# Reading a Binder Interface on an RxLR Effector

Our target was an RxLR effector protein from Phytophthora, one of the proteins these plant pathogens send into host cells; the chain shown may be a single domain of it. The binder was a small protein of 76 residues.

The target sequence: MKYWVSLKKSDKYVMEKLGLQGLQGQALRTHPKYKTLEKFWYKRESSELDDWFNEGLTLYGAWTRLKLDKVPSAQVMKTNEYKIYVHYVKKYDSMVYNFKNGIWQPPIEFGGTDAEIFAKVQVWAAANRPRWYVKEMLELDGLSKSELVANKFYKKFLDLTGKKP

The starting binder: MSRRRGREYKYEDFSPEVKEVYRRGAKILFSAYFIVTDNQDLLFDSEEEARRFLKELREIADEILLEAIEEDERRR

Computed backbone of the complex, before any changes:
Amino acid sequence: MKYWVSLKKSDKYVMEKLGLQGLQGQALRTHPKYKTLEKFWYKRESSELDDWFNEGLTLYGAWTRLKLDKVPSAQVMKTNEYKIYVHYVKKYDSMVYNFKNGIWQPPIEFGGTDAEIFAKVQVWAAANRPRWYVKEMLELDGLSKSELVANKFYKKFLDLTGKKP
Amino acid sequence: MSRRRGREYKYEDFSPEVKEVYRRGAKILFSAYFIVTDNQDLLFDSEEEARRFLKELREIADEILLEAIEEDERRR
């Protein structure tokens, strides 16, 4: 499984090697090897997202490539494409954070919709990013504690992490 | 924003020539980052060793870009 992504093996090949050929729906999802198939899909997705970053695709570029700009707001966060977007935000943020104090900082792009910003908040919370970083990324430097908790994105970060303002 | 030698560097302020060095170098640097992080258990004995390698690589890359910036400033 570790090398199947780099060798560009198909879903059909991988499913056959796992004994999953012909399975669908619940029969597929309950099979003991389903978790291995999920790991393969995630690793393949990760490799494709590396290519997106290396070609210079911005966070908004990824949003439009995934056609999330064409999804009604009430449904966007429920889509599989949004899950892929969150994965790309994670890779992007890892690069931004890791290079914060160097000269090689990727361009920071603030998303235009609440869903785009909440994807970043979700990633920051999961990565346990420090409050100073999140405040800087949300352009909230210099705000009082009451102003910070009034910001819905920063409040969501605090709610997800249990951190104090 | 990045800070080196007490100076803040912003991509949008770079000349076209320095921007091109940045773009080429970023491709190499970020690709190396993904290779290391995706293959850490194959390439390194520990997570700490991998992080140290990436820190050293980033520091070398910073020196290269800084030289390009300084060379460009000398031409003005």
């Amino acid at each position: 499984m570790k090398y199947w992504v780099s060798l560009k093996k198909s879903d059909k090949y991988v499913m056959e090697k796992l004994g999953l050929q012909g399975l669908q729906g619940q029969a597929l999802r309950t099979h003991p090897k389903y978790k291995t198939l999920e790991k393969f899909w995630y690793k393949r997705e990760s490799s494709e997202l590396d290519d997106w970053f290396n070609e210079g695709l911005t966070l908004y570029g990824a949003w439009t490539r995934l056609k999330l700009d064409k999804v009604p707001s009430a449904q966007v966060m429920k889509t599989n494409e949004y899950k892929i977007y969150v994965h790309y935000v994670k890779k992007y943020d890892s690069m931004v954070y890791n290079f914060k104090n160097g000269i090689w900082q990727p361009p920071i792009e603030f998303g235009g919709t609440d869903a785009e910003i909440f994807a970043k908040v979700q990633v920051w919370a999961a990565a346990n990013r420090p409050r100073w970083y999140v405040k800087e990324m949300l352009e909230l430097d210099g705000l009082s504690k009451s102003e910070l908790v009034a910001n819905k994105f920063y409040k969501k970060f605090l709610d997800l992490t249990g951190k104090k303002p | 924003m990045s800070r080196r030698r007490g100076r803040e560097y912003k991509y949008e302020d770079f000349s076209p020539e320095v921007k091109e060095v940045y773009r080429r170098g970023a491709k190499i640097l970020f690709s190396a980052y993904f290779i290391v992080t995706d293959n850490q258990d194959l390439l390194f004995d520990s997570e700490e060793e991998a992080r140290r390698f990436l820190k050293e690589l980033r520091e070398i890359a910073d020196e290269i870009l800084l030289e390009a910036i300084e060379e460009d400033e000398r031409r003005r």

Everything reported here, structures and binding outcomes alike, was computed; nothing was measured at the bench.

The site on the target combined helical residues, Asp50, Phe53, Asn54, Lys91, Met95, Asn98 and Phe99, with a loop running from Asn101 to Pro106, and Lys2 nearby. Much of it was greasy, with Ile103 and Trp104 standing out on the loop. The binder met it mainly with two helices. From helix 1, Phe30, Tyr33 and Phe34 lay against the target's helical residues, while Tyr22, Ala26 and Leu29 reached Trp104. From helix 2, Leu65 and Leu66 covered Ile103, and Arg58 hydrogen-bonded to the backbone of Asn98.

Each candidate was compared with the template, meaning the best design so far. A candidate predicted to be better became the next template; otherwise the template stayed.

## 1. Gln40 to Ile

The first candidate carried one substitution on helix 1, Gln40 to Ile. It was predicted to be no different from the template in binding, so the template stayed. Gln40 had no lasting contact with the target, and the model could not place Ile40 reliably. With so little contact to lose, a neutral result was perhaps unsurprising.

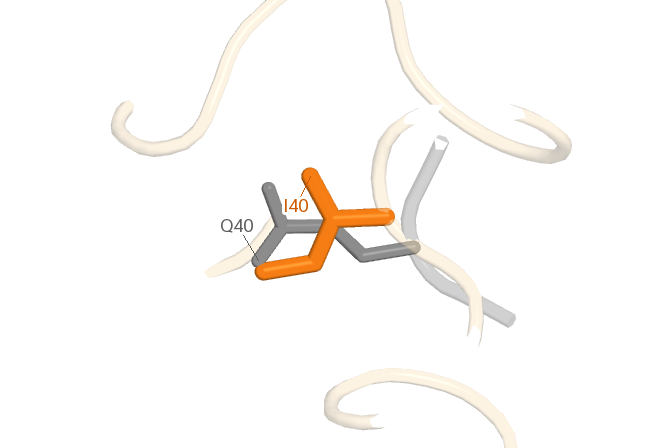
Close-up of Gln40 to Ile, with the old side chain in gray and the new one in orange; no target residue, which would be blue, is close enough to be drawn. Here and below, any dashes link polar atoms that lie close in one sampled model; the discussion ignores those that don't recur across predictions.

## 2. Phe30 to Ser, Asp38 to Gly, Asp62 to Ser

Three substitutions came together here: Phe30 to Ser and Asp38 to Gly on helix 1, and Asp62 to Ser on helix 2. With the template as the baseline, the set was predicted to lower affinity for the target, and it was not carried forward. Phe30 had rested against the target's Phe53, Met95, Phe99 and Pro106. Asp62 had touched Ile103 and hydrogen-bonded to Trp104, whereas Asp38 had sat near the like-charged Asp50. None of the replacements was placed with confidence. Losing the large aromatic ring at 30 may have hurt, but this candidate could not separate the three effects.

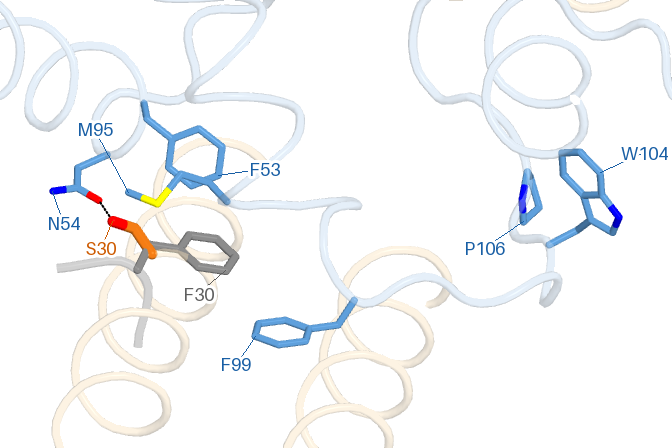
Close-up of Phe30 to Ser, with target residues Phe53, Asn54, Met95, Phe99, Trp104 and Pro106.

## 3. Phe34 to Lys

The next candidate changed Phe34, on helix 1, to Lys. The predicted binding outcome, with the template as the point of comparison, was a loss, and the template stayed. Phe34 had nestled among the target's Asp50, Phe53, Lys91 and Met95; Lys34 had no dependable position. A likely reason is that a charged chain is a poor stand-in for an aromatic ring beside Phe53 and Met95, with Lys91 adding a like charge nearby.

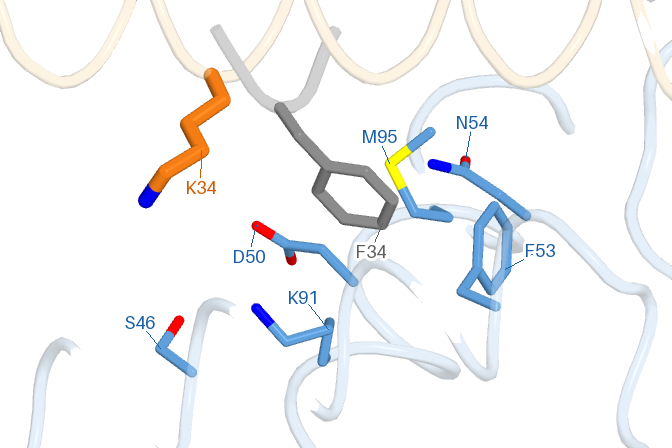
Close-up of Phe34 to Lys, with target residues Ser46, Asp50, Phe53, Asn54, Lys91 and Met95.

## 4. Leu66 to Phe

Here Leu66, on helix 2, became Phe. This candidate was predicted to be a far stronger binder than the template, and it became the new template. Both side chains lay against the target's Ile103, so the partner did not change. Elsewhere, Tyr22 gained a hydrogen bond to the backbone of Ile103, Tyr33 gained one to the backbone of Ser94, and Phe30 now touched Gln105; Asp62 let go of Ile103. The larger, aromatic side chain probably offered Ile103 a broader nonpolar surface, though the contacts alone do not account for so large a change.

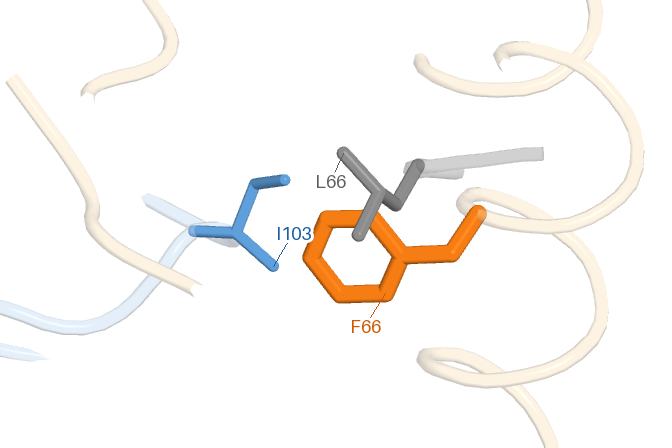
Close-up of Leu66 to Phe, with target residue Ile103.

## 5. Asp41 to Gly

On the new template, Asp41 of helix 1 was replaced by Gly. The substitution was predicted to lower affinity relative to that baseline, and the template stayed. Asp41 was only lightly in contact with the target's Lys2 and Lys43, and Gly41 had no lasting contact. The modelled pose also shifted: Phe30 came away from Trp104, and Tyr33 lost its contacts with Ser94. Removing a negative charge near two lysines may have contributed.

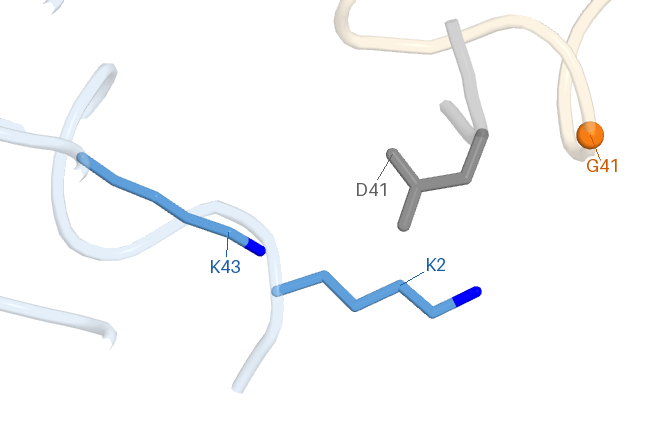
Close-up of Asp41 to Gly, with target residues Lys2 and Lys43.

## 6. Ser2 to Gln, Tyr22 to Val, Asp38 to Tyr

This candidate joined Ser2 to Gln, on strand 1, with Tyr22 to Val and Asp38 to Tyr, both on helix 1. Its predicted binding outcome against the template was a large loss, so nothing was carried forward. Ser2 had hydrogen-bonded to the backbone of Gly102 and touched Ile103. Tyr22 had lain against Ile103 and Trp104 while hydrogen-bonding to the backbones of Ile103 and Gln105. Asp38, despite its closeness to Asp50, had formed a salt bridge with Lys91 and a hydrogen bond to Ser46. No new side chain was placed reliably. Val cannot make Tyr's side-chain hydrogen bonds, which may explain part of the loss, but the blame cannot be divided.

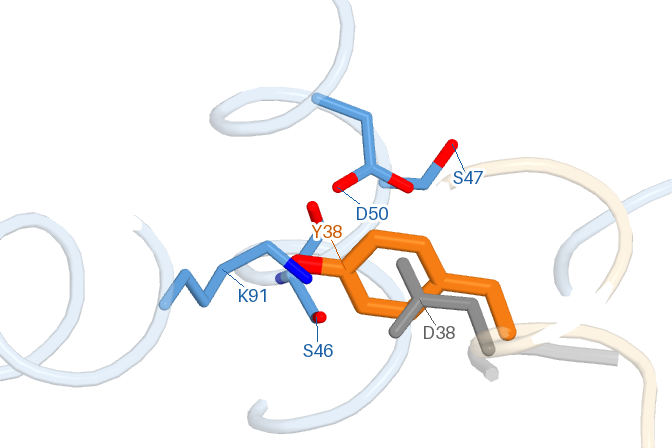
Close-up of Asp38 to Tyr, the variant laid onto the earlier design's pose, with target residues Ser46, Ser47, Asp50 and Lys91.

## 7. Lys55 to Arg

Next came Lys55 to Arg, on helix 2. This candidate was predicted to bind no differently from the template, which stayed in place. Neither side chain kept a lasting contact with the target. The swap also preserved the positive charge, so there was little reason to expect a change.

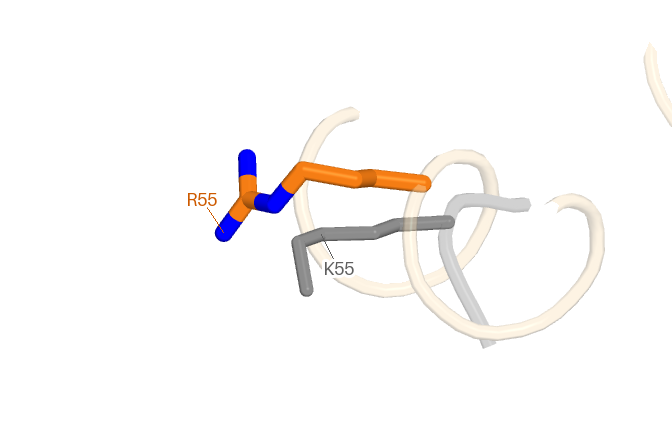
Close-up of Lys55 to Arg; no target residue is close enough to be drawn.

## 8. Phe30 to Ser

Phe30 to Ser returned, this time alone and on the newer template. Against that baseline, it was predicted to lower affinity by a large margin, and the template stayed. Phe30 now touched the target's Phe53, Met95, Phe99, Trp104, Gln105 and Pro106, while Ser30 had no trustworthy placement. The small, polar Ser probably could not replace that broad aromatic contact. Here, at least, the loss belonged to position 30 alone.

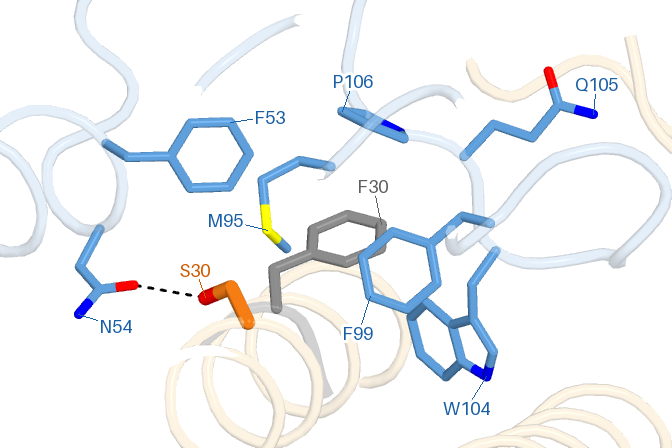
Close-up of Phe30 to Ser, with target residues Phe53, Asn54, Met95, Phe99, Trp104, Gln105 and Pro106.

## 9. Gly25 to Leu, Phe30 to Tyr, Thr37 to Ser

Three helix 1 substitutions arrived together: Gly25 to Leu, Phe30 to Tyr and Thr37 to Ser. The predicted binding outcome against the template was a gain, and all three passed into the new template. Gly25 had scarcely met Trp104, but Leu25 lay firmly against it. Tyr30 kept Phe53, Met95 and Phe99, and exchanged its packing on Trp104, Gln105 and Pro106 for a hydrogen bond to the backbone of Trp104. Residue 37 had no lasting contact either way. Tyr22 lost its hydrogen bond to the backbone of Gln105, and Tyr33 lost its hydrogen bonds to Ser94. The added nonpolar contact at 25 may have helped, but the gain belongs to the set.

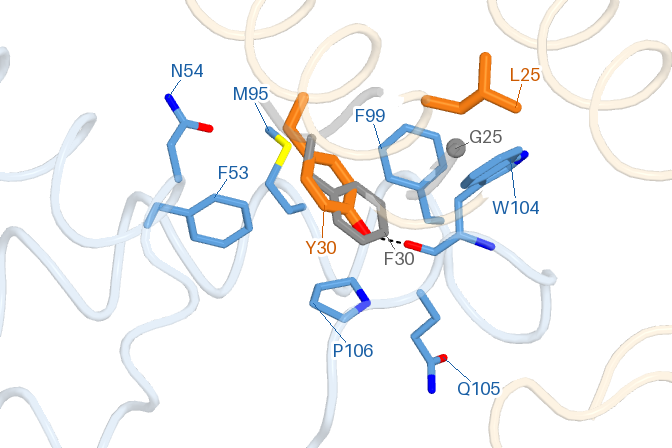
Close-up of Phe30 to Tyr and Gly25 to Leu, with target residues Phe53, Asn54, Met95, Phe99, Trp104, Gln105 and Pro106.

## 10. Phe34 to Tyr, Arg58 to Lys, Asp62 to Gln

This candidate combined Phe34 to Tyr on helix 1 with Arg58 to Lys and Asp62 to Gln on helix 2. It was predicted to be a far weaker binder than the template, which stayed. Tyr34 kept Met95 but lost Asp50 and Phe53. Lys58 still touched Phe99 but no longer hydrogen-bonded to the backbone of Asn98. Gln62 lost the hydrogen bond to Trp104, leaving only faint contacts there and with Ile103. Several modest losses may have added up, though none can be weighed alone.

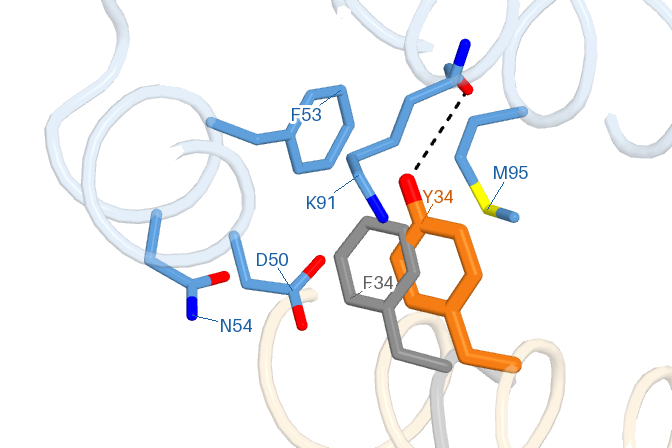
Close-up of Phe34 to Tyr, with target residues Asp50, Phe53, Asn54, Lys91 and Met95.

## 11. Leu65 to Arg

On helix 2, Leu65 became Arg. With the template as the baseline, this was predicted to lower affinity greatly, and it was set aside. Leu65 had lain against the target's Ile103 and Trp104; the model gave Arg65 no dependable position. A charged side chain was probably ill-suited to that nonpolar patch.

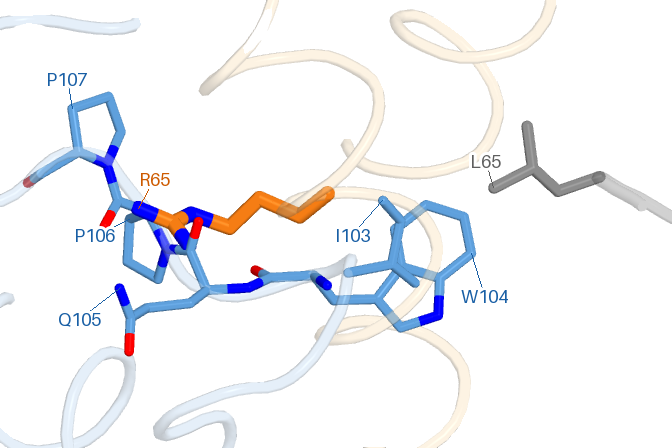
Close-up of Leu65 to Arg, the variant laid onto the earlier design's pose, with target residues Ile103, Trp104, Gln105, Pro106 and Pro107.

## 12. Tyr22 to Met, Tyr33 to Trp, Leu65 to Met

Here Tyr22 to Met and Tyr33 to Trp, on helix 1, joined Leu65 to Met on helix 2. The predicted binding outcome relative to the template was a loss, and the template stayed. Trp33 still met Met95, Asn98 and Phe99, and Met65 still met Ile103 and Trp104. Met22, however, lost Ile103, including the hydrogen bond to its backbone, and only grazed Trp104. Tyr30 gained contact with Trp104 and Phe66 with Ile103, yet the forecast still fell. The missing hydrogen bond at 22 is a plausible contributor, not an isolated cause.

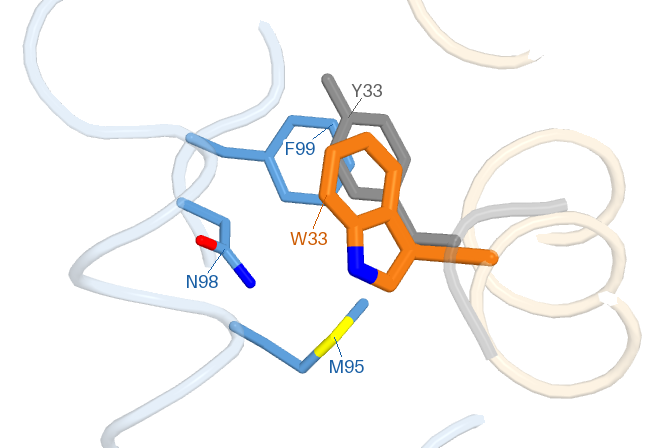
Close-up of Tyr33 to Trp, with target residues Met95, Asn98 and Phe99.

## 13. Tyr33 to His

Tyr33 to His was the only substitution in this candidate. It was predicted to match the template in binding, so the template stayed. Both side chains lay against the target's Met95, Asn98 and Phe99. His is smaller but still aromatic, which may be why the contacts survived.

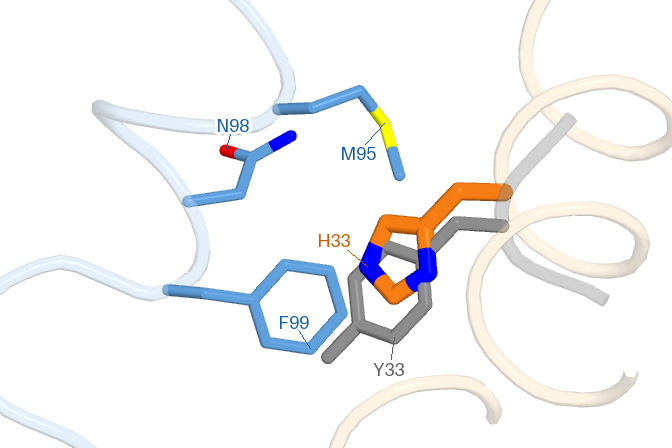
Close-up of Tyr33 to His, with target residues Met95, Asn98 and Phe99.

## 14. Leu65 to Ile

Leu65 came up again, now changed to Ile. Against the template's baseline, affinity was predicted to hold steady, and the template was kept. Ile65 held on to both Ile103 and Trp104. Phe66 gained contact with Ile103, while Ser2 lost it and Tyr33 lost Asn98. Ile and Leu are similar in size and equally nonpolar, which fits the even result.

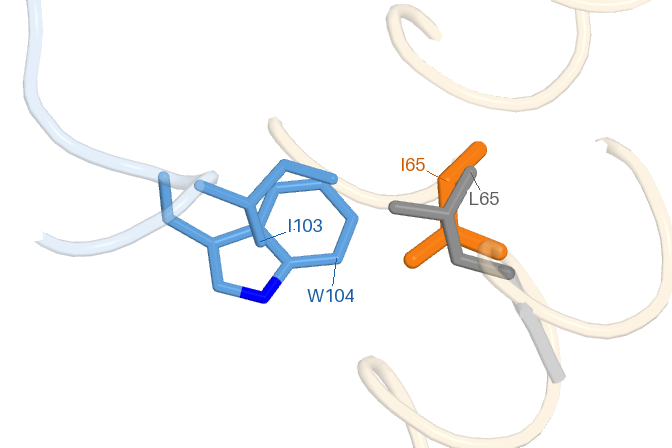
Close-up of Leu65 to Ile, with target residues Ile103 and Trp104.

## 15. Ala26 to Val, Phe34 to Trp, Ala61 to Ser

This candidate carried Ala26 to Val and Phe34 to Trp on helix 1, plus Ala61 to Ser on helix 2. The predicted binding outcome, measured against the template, was a loss, and the template stayed. Val26 and Ser61 both kept their contact with Trp104. Trp34 kept Met95 and gained Lys91, but gave up Asp50 and Phe53. The bulkier ring may have fitted less well at 34, though the three changes were never separated.

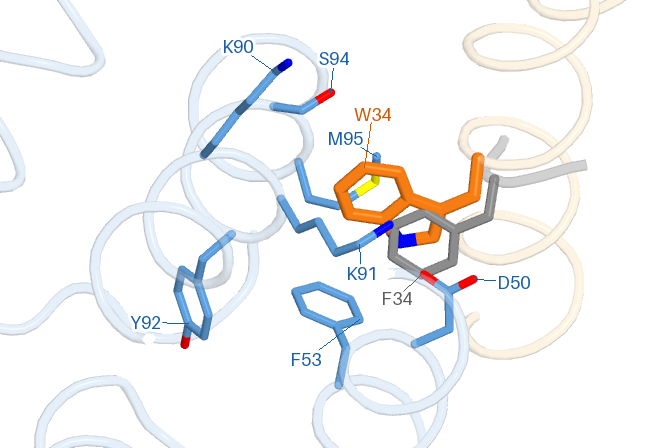
Close-up of Phe34 to Trp, with target residues Asp50, Phe53, Lys90, Lys91, Tyr92, Ser94 and Met95.

## 16. Leu25 to Val

Leu25, itself a recent arrival on helix 1, was changed to Val. The candidate was predicted to be no different from the template in binding, and the template stayed. Both side chains lay against the target's Trp104. Val is slightly smaller but still nonpolar, apparently enough to preserve the contact.

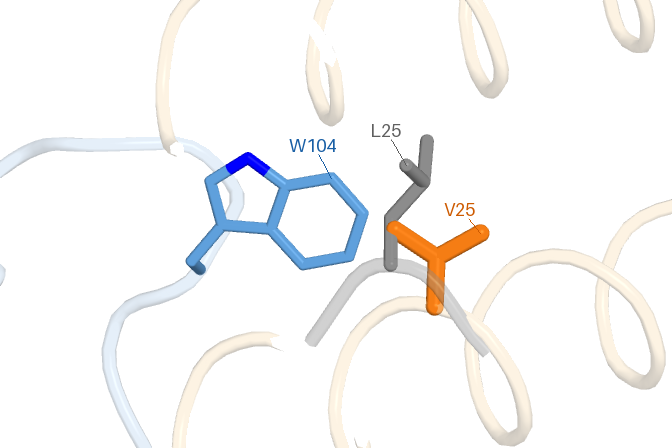
Close-up of Leu25 to Val, with target residue Trp104.

## 17. Phe14 to Tyr, Ala61 to Asp, Leu65 to Glu

This candidate brought together Phe14 to Tyr, in a loop, with Ala61 to Asp and Leu65 to Glu on helix 2. Relative to the template, affinity was predicted to drop sharply, and none of the three was kept. Phe14 had rested on Ile103, Ala61 on Trp104, and Leu65 on both. All three replacements lacked a dependable placement. Two negative charges introduced beside nonpolar Ile103 and Trp104 probably worked against binding, but the shares cannot be assigned.

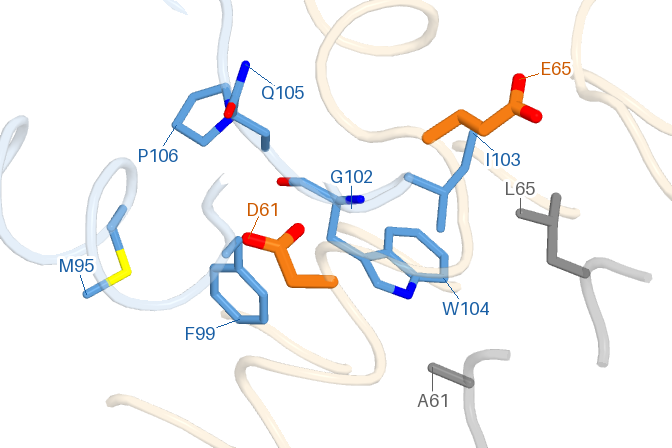
Close-up of Ala61 to Asp and Leu65 to Glu, the variant laid onto the earlier design's pose, with target residues Met95, Phe99, Gly102, Ile103, Trp104, Gln105 and Pro106.

## The Design That Remained

The overall best was the template set at the ninth candidate. It differed from the start by Gly25 to Leu, Phe30 to Tyr, Thr37 to Ser and Leu66 to Phe, and was predicted to bind far better than the start.

The final binder: MSRRRGREYKYEDFSPEVKEVYRRLAKILYSAYFIVSDNQDLLFDSEEEARRFLKELREIADEILFEAIEEDERRR

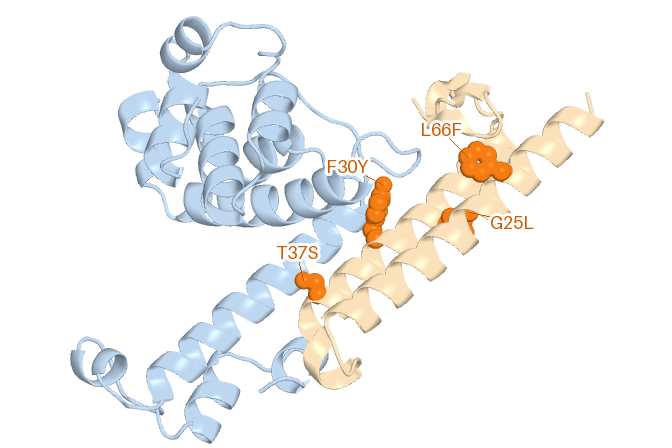
The whole final complex, with the target in pale blue, the binder in pale orange, and the side chains that differ from the start as orange spheres.

## What This Target Wants from a Binder

The predictions favored a nonpolar, largely aromatic face with a few well-placed polar groups. Position 30 needed an aromatic ring against Phe53, Met95 and Phe99: Ser was costly by itself, while Tyr arrived in a set predicted to improve binding. At 34, Phe was the best choice seen. Lys lost when tested alone; Tyr and Trp appeared only in losing sets. Position 33 accepted Tyr or His, with Trp left unresolved.

Around Ile103 and Trp104, position 65 favored Leu or Ile. Arg there was strongly unfavorable, and Glu belonged to a badly losing set. Position 25 took Leu or Val equally well. At 66, Phe was clearly preferred over Leu, even though its contact with Ile103 was not a steady feature of the final model.

Among the polar contacts, Tyr22 and Arg58 hydrogen-bonded to the target's backbone, and Asp62 to Trp104. Replacing them coincided with losses, always in company, so keeping them is the cautious choice. Asp41 was preferred over Gly near the target's lysines. The value of Asp38, close to both Asp50 and Lys91, remained uncertain.

What the predictions advise against is putting charge into the nonpolar patches, or trimming the large side chains that fill them. Positions 40 and 55, away from steady contact, tolerated the changes tried and offered little to gain.